Client: My target is a bacterial polymerase nucleotidyl transferase domain-containing protein. What chemical problem does its site pose for a nanobody?

Consultant: The site mixes greasy side chains on strands and helices with polar and charged groups. A binder must cover the former while leaving the latter with water or hydrogen-bond partners. All structures and outcomes discussed here are computed, and none is measured.

Client: The target sequence is: MQKKLSSSVKIFYPQYSKEEVLEKIREALPQLSENLPLVLVVLFGSYAKGNFTAFSDIDLLVVYEDPIREDAFKIVKKSIRLRGLEPHVYSLSEFKEMENTISKMIENGVIILDKTK

The starting nanobody is: EVQLVESGGGVVQPGGSLRLSCAASGFTFDSYAMYWYRQAAGIERELIASILFVGLTGYVDSVKGRFTISRDNSENTMYLQMNSLRAEDTGLYYCAASTIYIAVGTTATADYWGQGTLVTVSS

Co-folded model of the target and the binder:
Amino acid sequence: MQKKLSSSVKIFYPQYSKEEVLEKIREALPQLSENLPLVLVVLFGSYAKGNFTAFSDIDLLVVYEDPIREDAFKIVKKSIRLRGLEPHVYSLSEFKEMENTISKMIENGVIILDKTK
Amino acid sequence: EVQLVESGGGVVQPGGSLRLSCAASGFTFDSYAMYWYRQAAGIERELIASILFVGLTGYVDSVKGRFTISRDNSENTMYLQMNSLRAEDTGLYYCAASTIYIAVGTTATADYWGQGTLVTVSS
Repeated sequence: MQKKLSSSVKIFYPQYSKEEVLEKIREALPQLSENLPLVLVVLFGSYAKGNFTAFSDIDLLVVYEDPIREDAFKIVKKSIRLRGLEPHVYSLSEFKEMENTISKMIENGVIILDKTK
Repeated sequence: EVQLVESGGGVVQPGGSLRLSCAASGFTFDSYAMYWYRQAAGIERELIASILFVGLTGYVDSVKGRFTISRDNSENTMYLQMNSLRAEDTGLYYCAASTIYIAVGTTATADYWGQGTLVTVSS
């Protein structure tokens, strides 16, 4: 017997739960830390709040120790293989310069940093 | 069981100093951001100082330069050194903890709370 849903209803589900996103990021942190000296990692936006949809970005703050690395964004993208990942990558000096703006952006975000120093 | 226990509150004259402590137990301290909230009579609690587990700090403008937050992860303890105290600093001071980033100057809630310690600044 065929189960038939209405052809006018299409349901799109997110590929990952919040918990799966957190787990995948945590699993990637050791290798990411070998290539970029991490200070702070925060999941924010809809995934942190739990109101994400199938099309939501996975917003992630990554702060690394000075000096500025031109390859930092690329390193983060390569190390954390999540579809829809939107990294926001700053050196510590850049983070402090923009602290007010970034603090508002990441408010109520989930802090993920594994302290490697 | 999670416990946060504040101490160090008291009565002090304007211009004086106090050091508040918050002893934490029942969770992995170095995975939590720690927060000091202040509640004056008739006003909502306000987050006045924050410290992340990597030592990054935040302060509201009204205490910046006078208050210093610190943490000793080996002793599971957070501190608030309060200098140059003013009458408007009078209130109940709460230690709080969360795995969530909370911006200073908000009334947003944390995961765990202490019972509060009273600070009275009177002339």

Numbering runs sequentially along each chain, without an antibody scheme. The first step makes L56G in the binder's CDR2 loop and T99D in CDR3. L56 rests against target F95, and T99 shares a backbone hydrogen bond with target I111. What happens?

Consultant: Predicted affinity decreases sharply, and no reliable pose emerges. Glycine may leave F95 uncovered, and aspartate may bring charge too near a greasy strand, but the two effects cannot be separated.

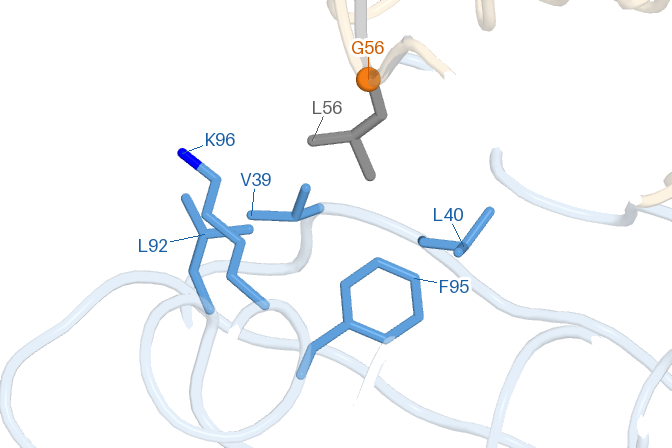
L56G near target V39, L40 and F95, with the old side chain gray, the new residue orange and the target blue. These views use one predicted model apiece and draw its polar contacts as dashes; only those that persist from model to model count as bonds in the text.

Client: Next come I100S and Y101H in CDR3. I100 touches target N108. Y101 lies against target I106, E107 and I111, hydrogen-bonds to S103, and pairs its backbone with those of N108 and G109.

Consultant: There is a large decrease in predicted affinity, with no dependable placement of the binder. Both replacements remove nonpolar surface, so either could be responsible.

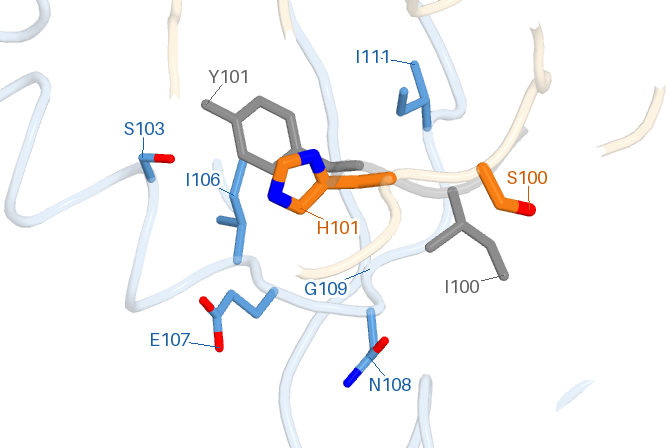
I100S and Y101H beside target S103, I106, N108 and I111.

Client: What about Y101T alone, replacing that tyrosine between target S103, I106 and I111?

Consultant: Predicted affinity decreases steeply, and the new contacts are uncertain. Threonine can still make backbone bonds, so the loss suggests that tyrosine's long aromatic side chain matters in itself.

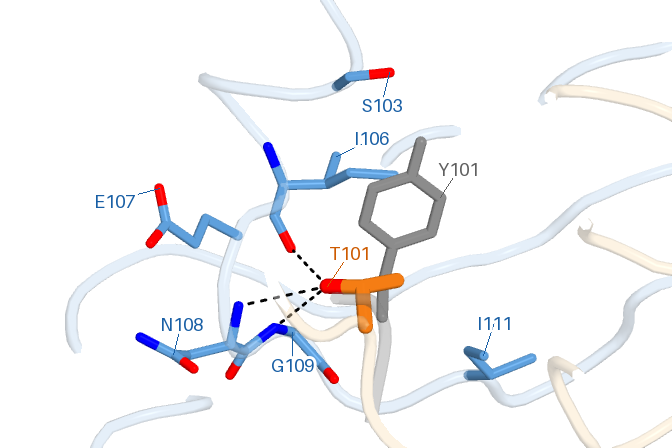
Y101T among target S103, I106, E107 and I111.

Client: And Y101H together with V54I? The binder's V54, in CDR2, sits against target V39.

Consultant: This pair also decreases predicted affinity greatly, leaving no trustworthy pose. Losing the tyrosine could account for that, so it says little about isoleucine's extra carbon.

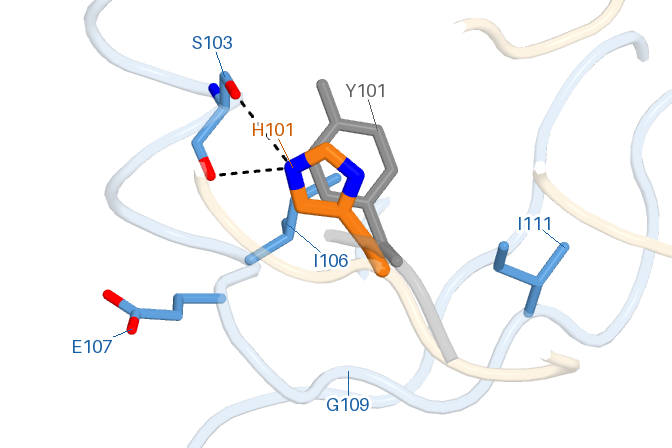
Y101H facing target S103, I106 and I111.

Client: The next step is I100P, at the CDR3 residue that leans on target N108.

Consultant: Predicted affinity decreases, though less drastically, and the binding geometry is unresolved. Isoleucine's shape probably suits this spot, and proline may also constrain the backbone between two residues that hydrogen-bond to the target.

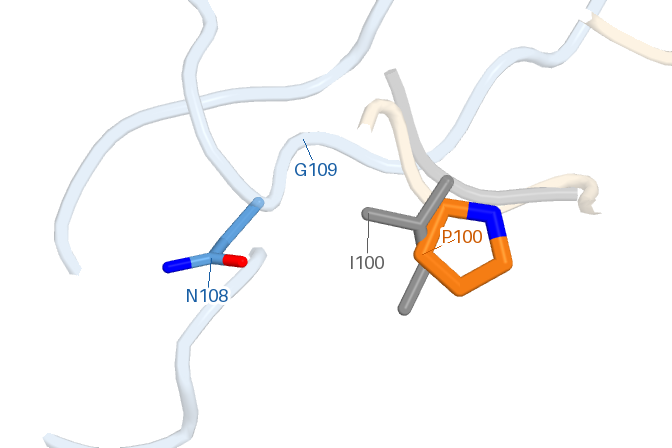
I100P next to target N108 and G109.

Client: How does V104I fare? This CDR3 valine has no lasting contact with the target.

Consultant: It decreases predicted affinity, so the starting nanobody remains the best design so far. No clear pose emerges, and the contacts do not explain the loss.

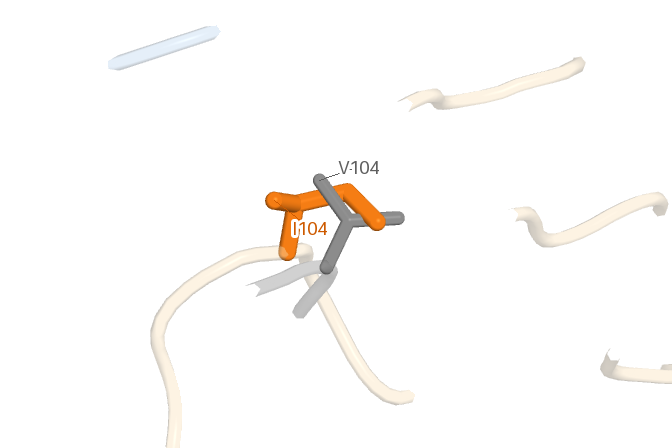
V104I, with no target residue close enough to draw.

Client: Then come F53S in CDR2 and T107S in CDR3. F53 lies against target L113 and K115, while binder T107 has no regular partner.

Consultant: Predicted affinity increases, and both replacements are carried forward. The binder shifts, with S53 just grazing L113 and S107 still making no steady contact. Binder A103 trades its packing against target E107 for a hydrogen bond from its backbone. Removing the bulky ring may let the binder settle differently, although neither replacement is tested alone.

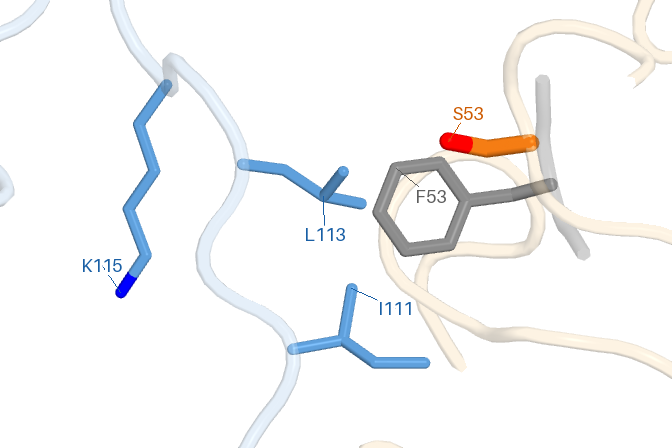
F53S near target I111, L113 and K115.

Client: On that design, what do L56E and Y101L do? L56 still covers target F95, and Y101 contacts target S103, I106 and I111 while keeping its backbone bonds.

Consultant: They bring a large decrease in predicted affinity and no credible pose. Glutamate is probably a poor neighbor for F95, and leucine, though greasy, lacks tyrosine's ring and reach. Either or both could matter.

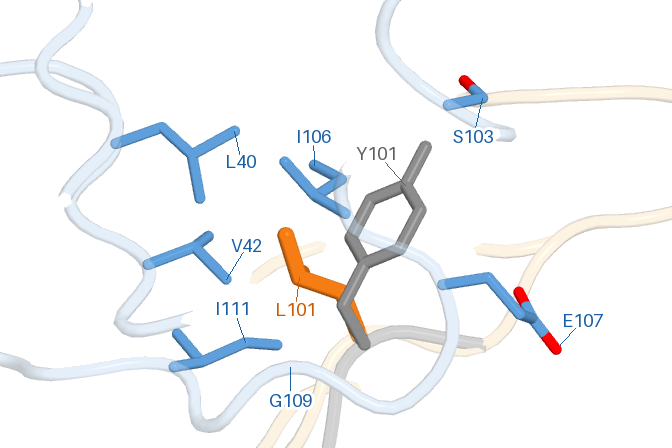
Y101L among target L40, S103, I106 and I111.

Client: Another step combines S31V in CDR1 with V54L. S31 only brushes target L113, and V54 touches target V39.

Consultant: Predicted affinity decreases markedly, and the binder cannot be placed with confidence. Valine removes a hydroxyl at 31, and leucine may crowd the space at 54, but the blame cannot be divided.

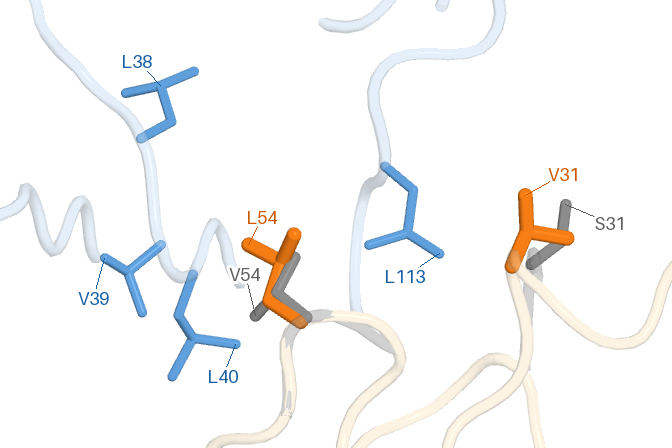
S31V and V54L with target V39, L40 and L113.

Client: What if that serine beside target L113 takes S31T, while the leucine on target F95 takes L56E?

Consultant: Again predicted affinity decreases by a wide margin, without a settled pose. Threonine keeps a hydroxyl, which makes the charge beside F95 the likelier cause, though this is not isolated.

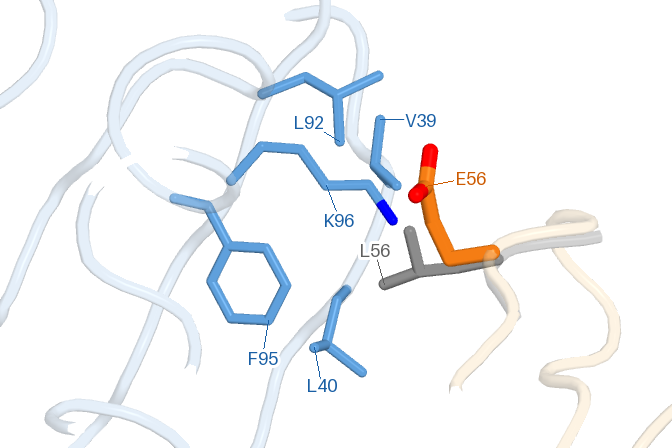
L56E near target L40, L92, F95 and K96.

Client: Next is F29T, at a CDR1 phenylalanine with no consistent target contact.

Consultant: Predicted affinity increases greatly, making this the best design so far. T29 has no consistent contact either, but the pose moves. Binder S31 now nestles against target L113 and D114 and hydrogen-bonds to the D114 backbone. The hydrogen bonds from binder Y101 to target S103 and from binder A103 to target E107 disappear. The benefit seems indirect, perhaps because a smaller residue lets CDR1 rearrange toward the strand.

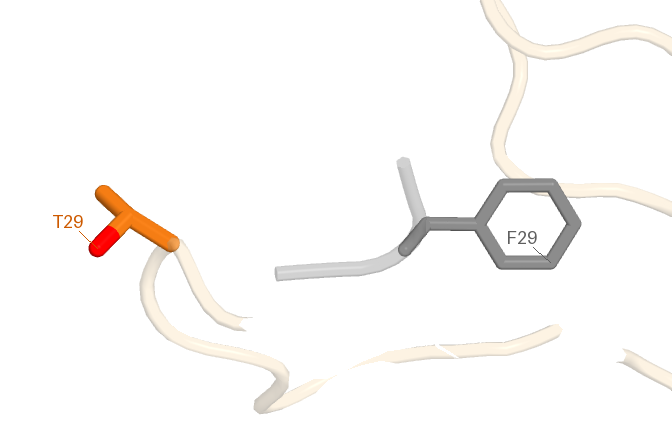
F29T, with no target residue near enough to show.

Client: With T29 retained, what comes of L52F in CDR2 and S98L in CDR3? L52 meets target L40, and S98 skims target I111.

Consultant: The result is a steep decrease in predicted affinity, with the contacts undetermined. Both side chains grow, so crowding at either position is plausible.

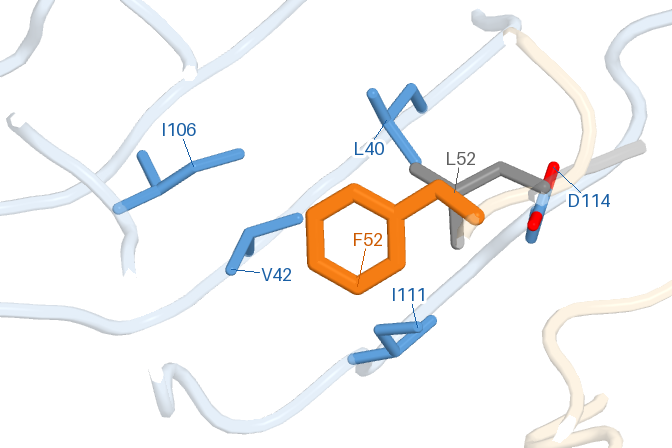
L52F beside target L40, I106 and I111.

Client: And L52F paired with L56S? L52 touches target L40, and L56 now spans target F95, E99 and S103.

Consultant: Predicted affinity decreases heavily, and no pose is convincing. Serine would cover less of the helical surface, and phenylalanine may fit poorly where leucine sits. Their separate shares are unknown.

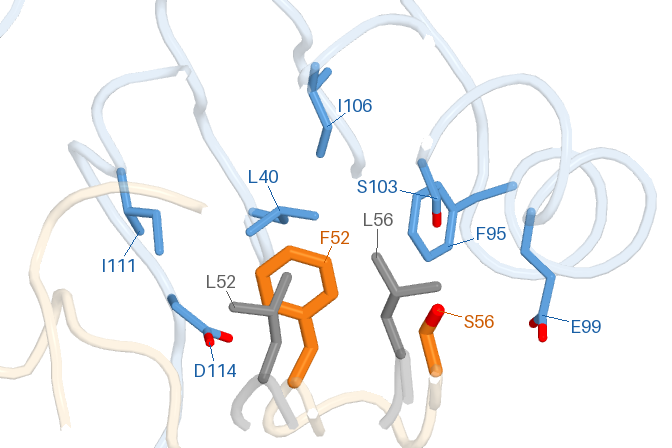
L52F and L56S with target L40, F95, E99 and S103.

Client: What about L52N with T99V, changing the leucine on target L40 and the threonine whose backbone bonds to target I111?

Consultant: A large decrease in predicted affinity follows, again with no reliable geometry. Asparagine is close to leucine in size but polar. Together with the phenylalanine variants, this suggests that position 52 needs both leucine's shape and its greasiness, although a second replacement clouds each case.

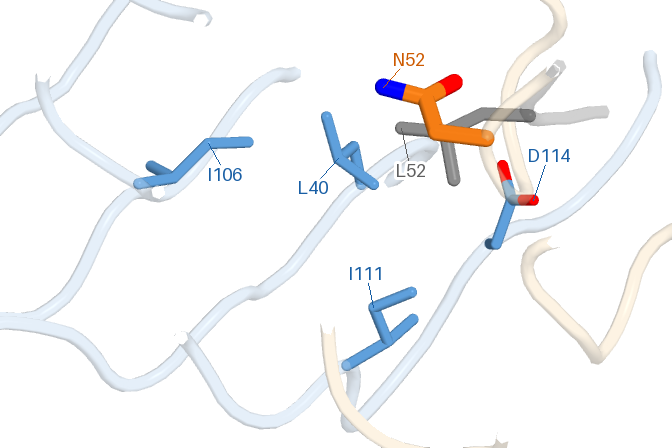
L52N near target L40, I111 and D114.

Client: The next step is S53T. In the best design so far, S53 sits against target D114 and hydrogen-bonds to it through both backbone and side chain.

Consultant: Predicted affinity decreases, so serine stays. Threonine keeps those interactions and also reaches target T116, while binder L52 gains contact with target I111. These contacts do not explain the loss, though the added methyl might strain a close fit.

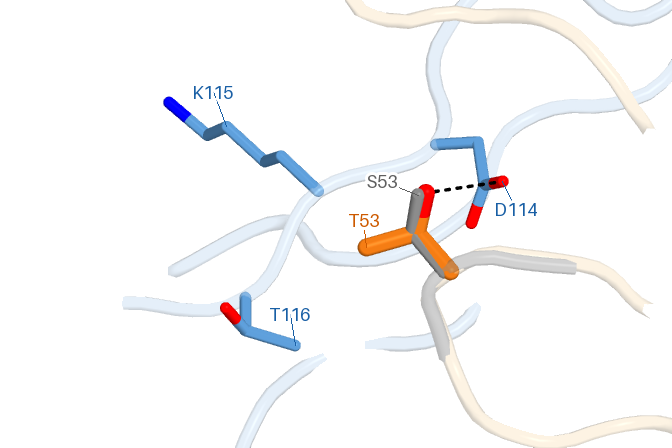
S53T alongside target D114, K115 and T116.

Client: How about I100L, where the isoleucine now touches target N108 and V110?

Consultant: That replacement decreases predicted affinity. Leucine keeps V110 but loses N108, and binder S31 no longer presses against target D114. As with proline, the likely lesson is that isoleucine's particular shape suits this position.

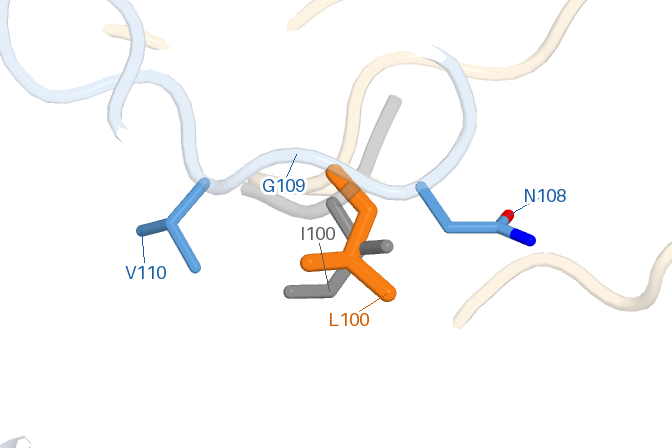
I100L beside target N108, G109 and V110.

Client: Which design is best overall?

Consultant: The one carrying F29T, F53S and T107S, which has a confidently modelled interface and a large increase in predicted affinity over the start. Its sequence is: EVQLVESGGGVVQPGGSLRLSCAASGFTTDSYAMYWYRQAAGIERELIASILSVGLTGYVDSVKGRFTISRDNSENTMYLQMNSLRAEDTGLYYCAASTIYIAVGTSATADYWGQGTLVTVSS

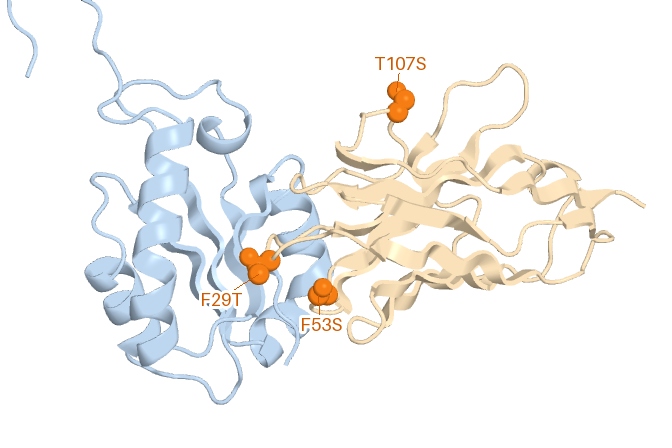
The final complex, with the target pale blue, the binder pale orange and the side chains changed by F29T, F53S and T107S as orange spheres.

Client: So what does this target want from a binder?

Consultant: The predictions favor a CDR3 that pairs backbone to backbone with the target, through binder T99 to I111 and binder Y101 to N108 and G109. They favor tyrosine at 101, lying against target S103, I106 and I111, and isoleucine at 100, against target N108 and V110. Single replacements support both choices.

In CDR2 they favor aliphatic side chains of moderate size, with L52 on target L40, V54 on target V39 and F95, and L56 across target F95, E99 and S103, though that evidence comes from paired replacements. Around target D114 they favor small hydrogen-bonding residues, namely serines at 31 and 53. Away from direct contact, they prefer threonine to phenylalanine at 29 and valine to isoleucine at 104.

They argue against shortening Y101, reshaping I100 or enlarging S53. More tentatively, they also disfavor charge or lost bulk at 56, a larger residue at 54, and an aromatic or polar one at 52.